# Shaping a minibinder against ElaA

The starting design is a 72-residue minibinder with three helices, the first and third of which lie against the bacterial protein ElaA.

Target sequence: MKWKDLHHSELSTSDLYQLLALRNQVFIVEQQCVYQDIDGADLLGNNRHLLGFIDGELAAYSRLLVPEDQQQPLSIGRVIVAPFARGRQLGHQLLKQTLLVCSLHYPERSLYLSAQSHLQGFYAAQGFVVCTEPYSEDGIEHIGMELQVAKQ

Starting binder: QDDESDEAWDLLQRAYLAAAQEYGEGDELVLRIVEKFAEFAEGQPDPERRARYIRFIRLVLGFDDDDDDDDQ

Every structure here is a prediction, and every effect on binding is a computational judgment of the modelled interface, not a measurement.

At the center, binder Gln13, Arg14, Leu17, Phe56 and Leu59 cover a largely hydrophobic stretch of target helix bearing Leu99, Leu100, Ser103 and Leu104. To one side, binder Arg52 and Arg55 reach the target loop containing Pro107 and Glu108. To the other, binder Gln21 meets the target strand at Lys2 and Trp3, while binder Glu25 and Asp64 form salt bridges with target Lys96. Binder Phe63 rests among target His92, Leu95, Lys96 and Gln126.

Mutations always refer to the binder. Each mutant is built on and compared with the baseline, the best design up to that point.

## The central leucine patch

Swapping in Leu59Ile is predicted to make the design a stronger binder. Both side chains lie against target Leu99 and Leu100 from helix 3, so the contacts do not explain the gain. Isoleucine has the same volume but branches closer to the backbone, which may fit this surface better. Ile59 joins the baseline.

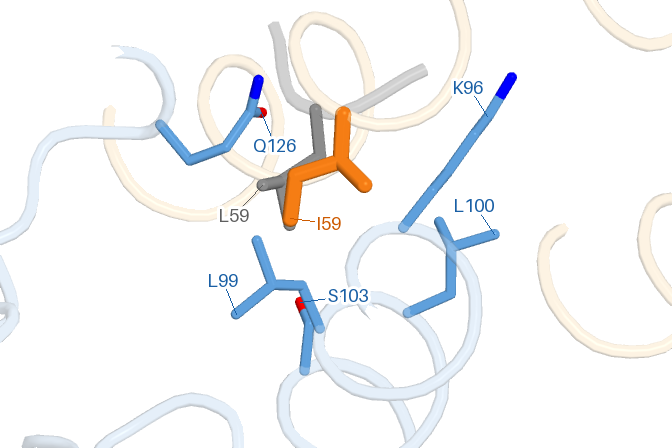
Leu59Ile, with the old side chain in gray, the new one in orange, and target residues including Leu99 and Leu100 in blue. Each close-up shows one of several predicted models, with close polar atoms joined by dashes; a bond that most other predictions lack is treated as absent in the text.

If the binder takes on Phe56Leu, its engagement with ElaA will likely be severely impaired. Phe56, about a turn from Ile59, presses against target Leu100, and the mutant cannot be placed reliably on the target. Leucine is also hydrophobic, so the ring's size or flat shape probably matters. Phe56 stays.

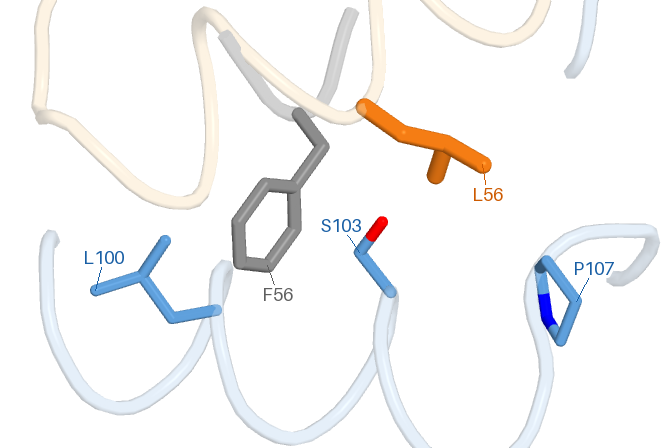
Phe56Leu, overlaid on the earlier design's pose, near target Leu100, Ser103 and Pro107.

## The target's strand, loop and tail

In the Gln21Glu/Glu25Gln/Gln72Leu mutant, the predicted hold on the target is about unchanged. Glu21 in helix 1 keeps the contacts with target Lys2 and Trp3. Loop residue 25 trades its salt bridge to target Lys96 for a hydrogen bond and packing, and the previously unengaged last residue now meets target Gly91. The pose shifts and other contacts change, so gains and losses may cancel. None of these mutations is kept.

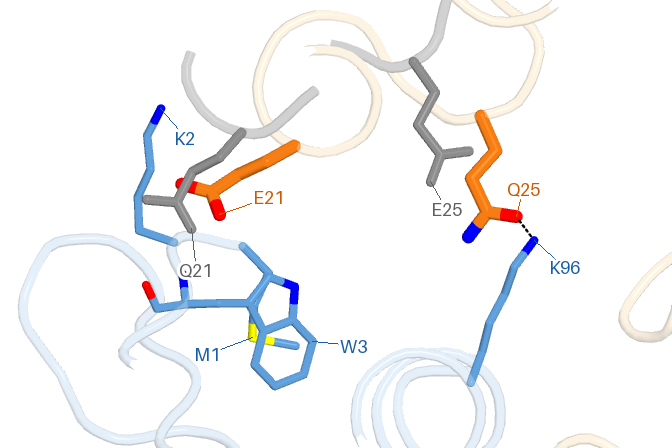
Gln21Glu and Glu25Gln with target Met1, Lys2, Trp3 and Lys96.

The complex formed with the Glu48Val mutant is likely tighter than with the baseline. Glu48, in helix 3, only grazes Gln152 at the target's tail, whereas valine settles against it. The binder also shifts, bringing its Phe63 onto target Leu95 and breaking the salt bridge from its Arg52 to target Glu108. A compact, uncharged side chain seems to suit the tail, though the shift may contribute. Val48 is carried forward.

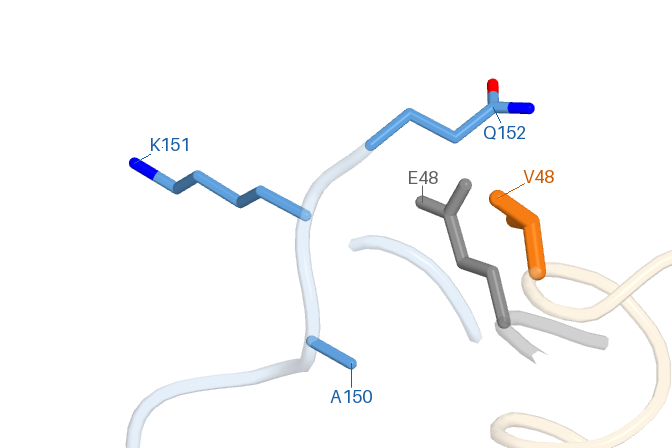
Glu48Val beside target Ala150, Lys151 and Gln152.

Asp10Asn/Arg55Tyr/Asp70Glu is expected to yield a far looser binder. In the baseline, Arg55 in helix 3 hydrogen-bonds to the backbone of target Pro107 and Arg109, while Asp10 and Asp70 merely brush target Leu104 and Gln89, respectively. The mutant has no dependable pose. Losing arginine's hydrogen-bond donors is a plausible cause, but that mutation is not tested alone. All three are dropped.

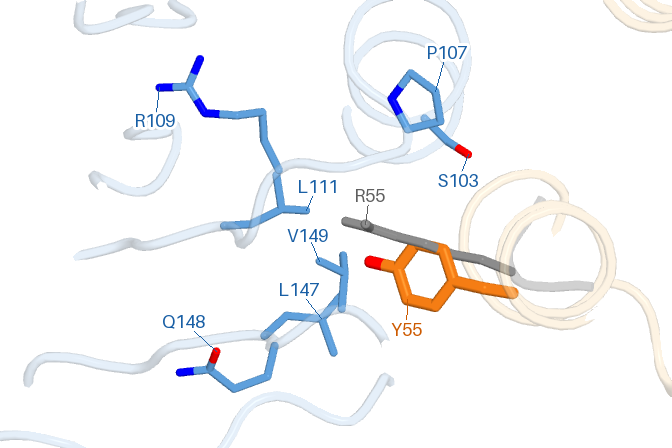
Arg55Tyr, overlaid on the earlier design's pose, with target residues including Pro107, Arg109 and Val149.

The binder is changed by Gln21Asn, and predicted binding improves. Asparagine, one methylene shorter, keeps the contact with target Lys2 and the hydrogen bond to the Trp3 backbone, and adds packing against Trp3. The backbones of binder residues 21 and 22 now hydrogen-bond to Lys2, and the salt bridge from binder Arg52 to target Glu108 returns. The shorter amide probably lets helix 1 approach the strand more closely. Asn21 is kept.

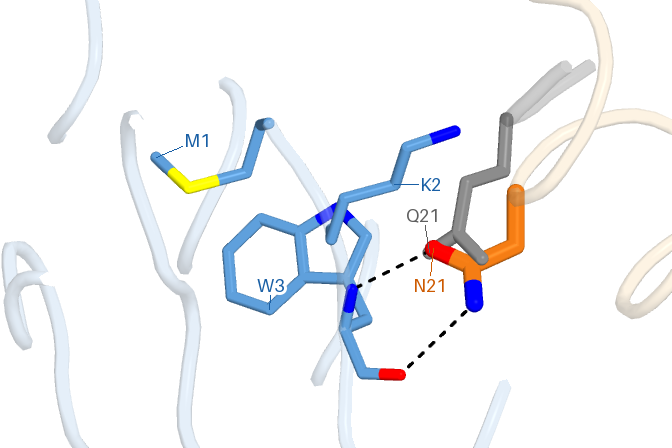
Gln21Asn beside target Met1, Lys2 and Trp3.

## Around target Leu104 and Pro107

Swapping in Gln13Ile is predicted to leave a much weaker binder. Both residues lie against target Leu104 from helix 1, so the contacts offer no explanation. Facing a leucine evidently does not guarantee that a more hydrophobic side chain will help. Gln13 stays.

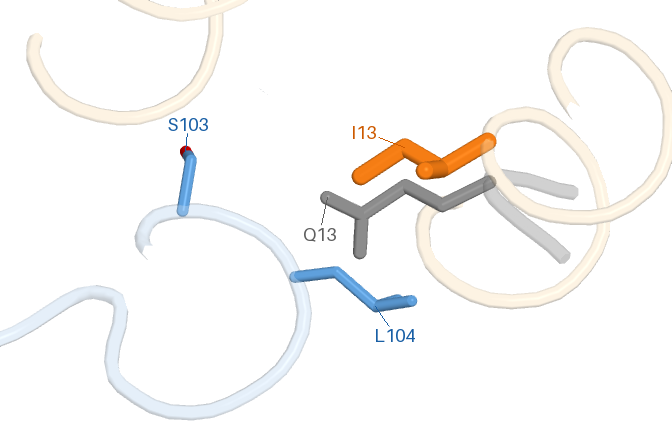
Gln13Ile beside target Ser103 and Leu104.

If the binder takes on Arg52Phe, its engagement will likely be greatly impaired. Arg52, in helix 3, leans on target Pro107 and pairs with Glu108; with phenylalanine, no convincing bound arrangement emerges. A rigid ring that cannot make those polar interactions may be a poor match for this loop. The mutation is discarded.

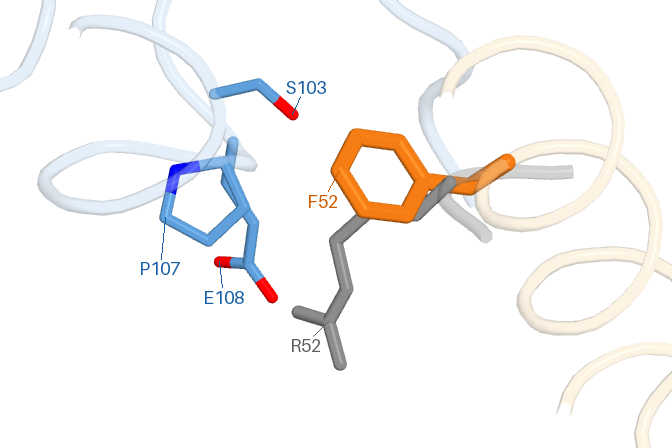
Arg52Phe, overlaid on the earlier design's pose, near target Ser103, Pro107 and Glu108.

In the Asp46Asn/Arg52Asn/Val60Ala mutant, the modelled hold on the target is stronger. Asn52 gives up the salt bridge but stays against target Pro107 and hydrogen-bonds to the backbones of Pro107 and Ala150. Binder loop residue 46 still skims target Gln152, and residue 60 in helix 3 keeps its backbone hydrogen bond to target Lys96.

Asn52 shows the clearest change, although the gain cannot be assigned to it alone. Together with Arg52Phe, this suggests that the position benefits from polar interactions without requiring a positive charge. All three mutations enter the baseline.

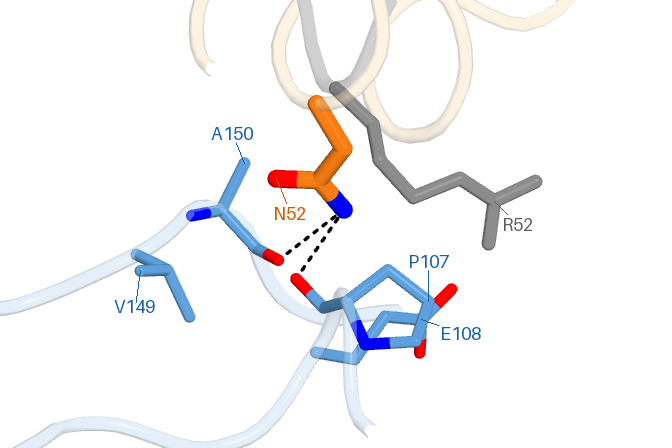
Arg52Asn among target Pro107, Glu108, Val149 and Ala150.

## Along the binder's first helix

The complex bearing Arg14Thr is likely looser than that of the baseline. Arginine rests against target Leu104, which the short threonine hardly reaches. Long charged residues also have hydrocarbon stems, and that reach is probably what is lost here. Arg14 stays.

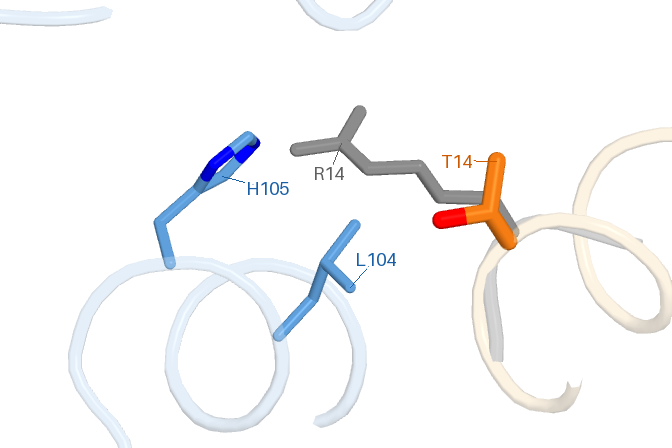
Arg14Thr beside target Leu104 and His105.

Tyr16Trp, applied to this baseline, yields a much looser binder in the prediction. Tyrosine makes only glancing contact with target Lys96 and Leu100. Tryptophan sits against Leu100, but binder Asn52 loses its hydrogen bond to target Ala150, and binder Phe56 loses contact with target Ser103. The larger ring may gain local packing at the cost of how helix 3 sits. Tyr16 stays.

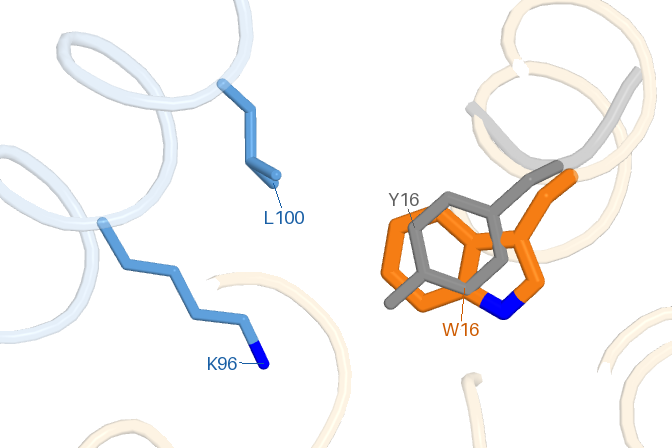
Tyr16Trp near target Lys96 and Leu100.

The binder is changed by Asp10Glu/Asp27His, and the computed result is enhanced binding. Residue 10 remains at the fringe of target Leu104, and loop residue 27 has no lasting contact with the target in either form. The contacts reveal neither the reason nor which mutation matters. Both are carried forward.

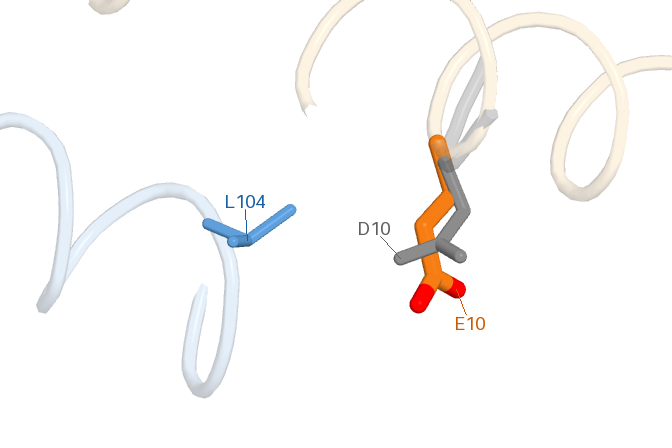
Asp10Glu near target Leu104.

## The rim of the interface

Swapping in Val34Met/Arg49Asp/Asp65Pro is expected to leave a far weaker binder. Positions 34, in helix 2, and 65, in the binder's tail, make no consistent target contact before or after. Arg49, in helix 3, only brushes target Gln152. Asp49 hydrogen-bonds to it but brings a negative charge close to target Glu108. Elsewhere, binder Leu17 gains contact with target Leu104, and binder Asn52 loses its packing against target Pro107. Repulsion is plausible, though this mutant alone cannot establish it. The baseline stands.

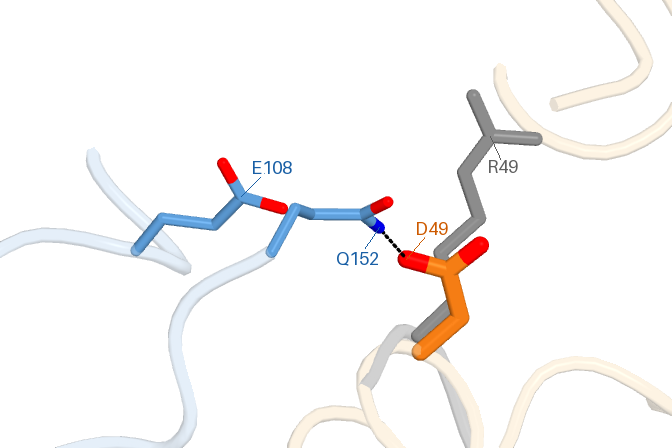
Arg49Asp with target Glu108 and Gln152.

If the binder takes on Arg14Lys/Arg49Asp/Asp66Ala, its engagement will likely be sharply impaired. Lys14 lies against target Leu104 as arginine does, and tail residue 66 gains only a faint contact with target Ala125. Asp49 again sits near the like charge of target Glu108, which casts suspicion on the mutation shared with the previous mutant. Nothing is kept.

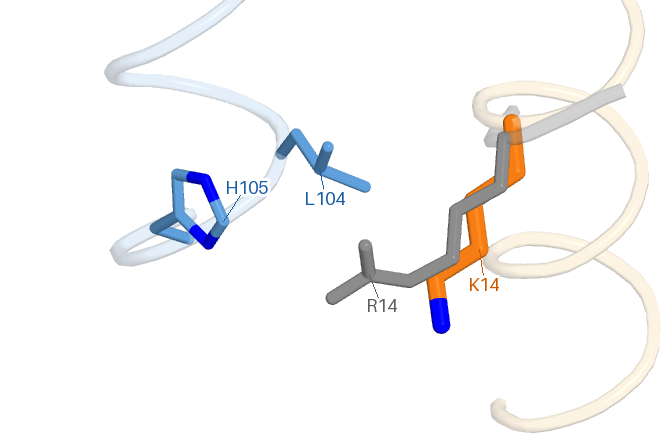
Arg14Lys, from the triple mutant, beside target Leu104 and His105.

With Arg14Lys alone, the predicted hold on the target is essentially unchanged. Lysine preserves the packing against target Leu104. Set beside the threonine result, this suggests that either long, positive side chain will serve, and that Lys14 is unlikely to explain the preceding loss. The baseline retains Arg14.

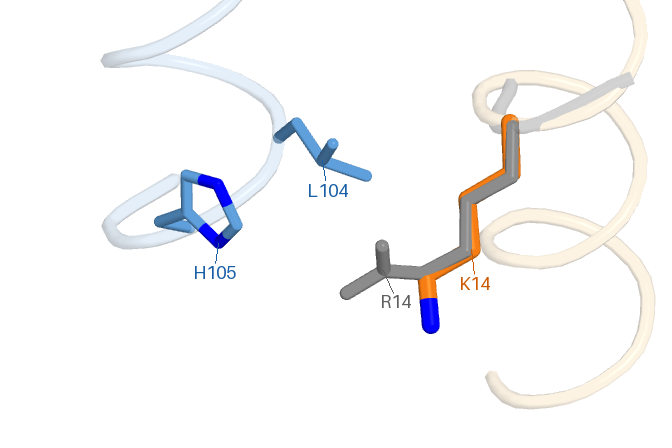
Arg14Lys beside target Leu104 and His105.

The complex bearing Arg49Asp alone is likely far looser than that of the baseline. Aspartate turns a marginal contact with target Gln152 into a hydrogen bond, but again approaches target Glu108. Binder Asn52 loses its bond to target Ala150, and binder Phe56 parts from target Ser103. This mutation is enough to produce a large predicted loss like those of both triple mutants, probably through charge repulsion. A residue can matter even when it scarcely touches the target. Arg49 stays.

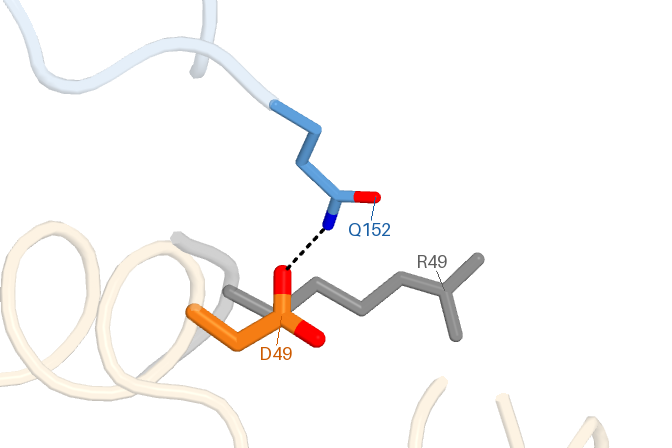
Arg49Asp beside target Gln152.

Tyr16Trp, now applied to the baseline carrying Glu10 and His27, is predicted to yield a looser binder. Tryptophan again replaces tyrosine's light contacts with packing against target Leu100, and binder Asn52 again loses its bond to target Ala150. The penalty is smaller than before, perhaps because binder Phe56 loses no contact this time. Tyr16 is retained.

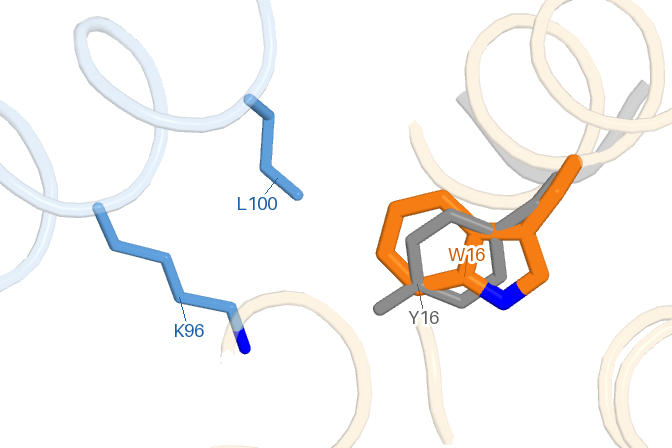
Tyr16Trp with target Lys96 and Leu100.

## What ElaA wants from a binder

The best design carries Asp10Glu/Gln21Asn/Asp27His/Asp46Asn/Glu48Val/Arg52Asn/Leu59Ile/Val60Ala. It is predicted to bind far better than the starting design, and its interface is modelled with confidence.

Final binder: QDDESDEAWELLQRAYLAAANEYGEGHELVLRIVEKFAEFAEGQPNPVRRANYIRFIRIALGFDDDDDDDDQ

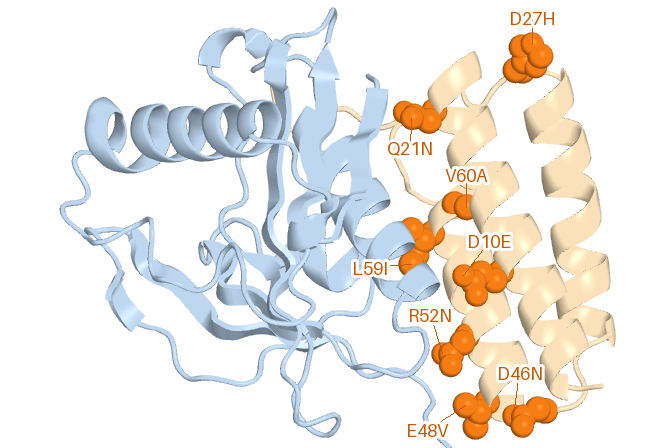
The final complex, with the target in pale blue, the binder in pale orange, and side chains that differ from the start as orange spheres.

The predictions favor a hydrophobic center of the right shape: binder Leu17, an aromatic Phe56 and a branched Ile59 over the target's Leu99 and Leu100 patch. Binder Phe63 extends this surface and Glu25 pairs with target Lys96, although neither is tested alone. Against target Leu104, they favor glutamine over isoleucine at binder position 13, and a long side chain, arginine or lysine, at 14.

At the edges, the predictions favor compact residues and hydrogen bonds to the target's backbone. Binder Asn21 engages the strand at Lys2 and Trp3, and binder Val48 lies along the target's tail. Binder Asn52 and Arg55 bond to the backbone of target Pro107, though the evidence for each comes from combined mutations.

The predictions argue against a negative charge at binder position 49, near target Glu108, and against phenylalanine at 52, tryptophan at 16, leucine at 56 and threonine at 14. A new contact is best judged together with what it disturbs, since both Trp16 and Asp49 can add one while predicted binding falls.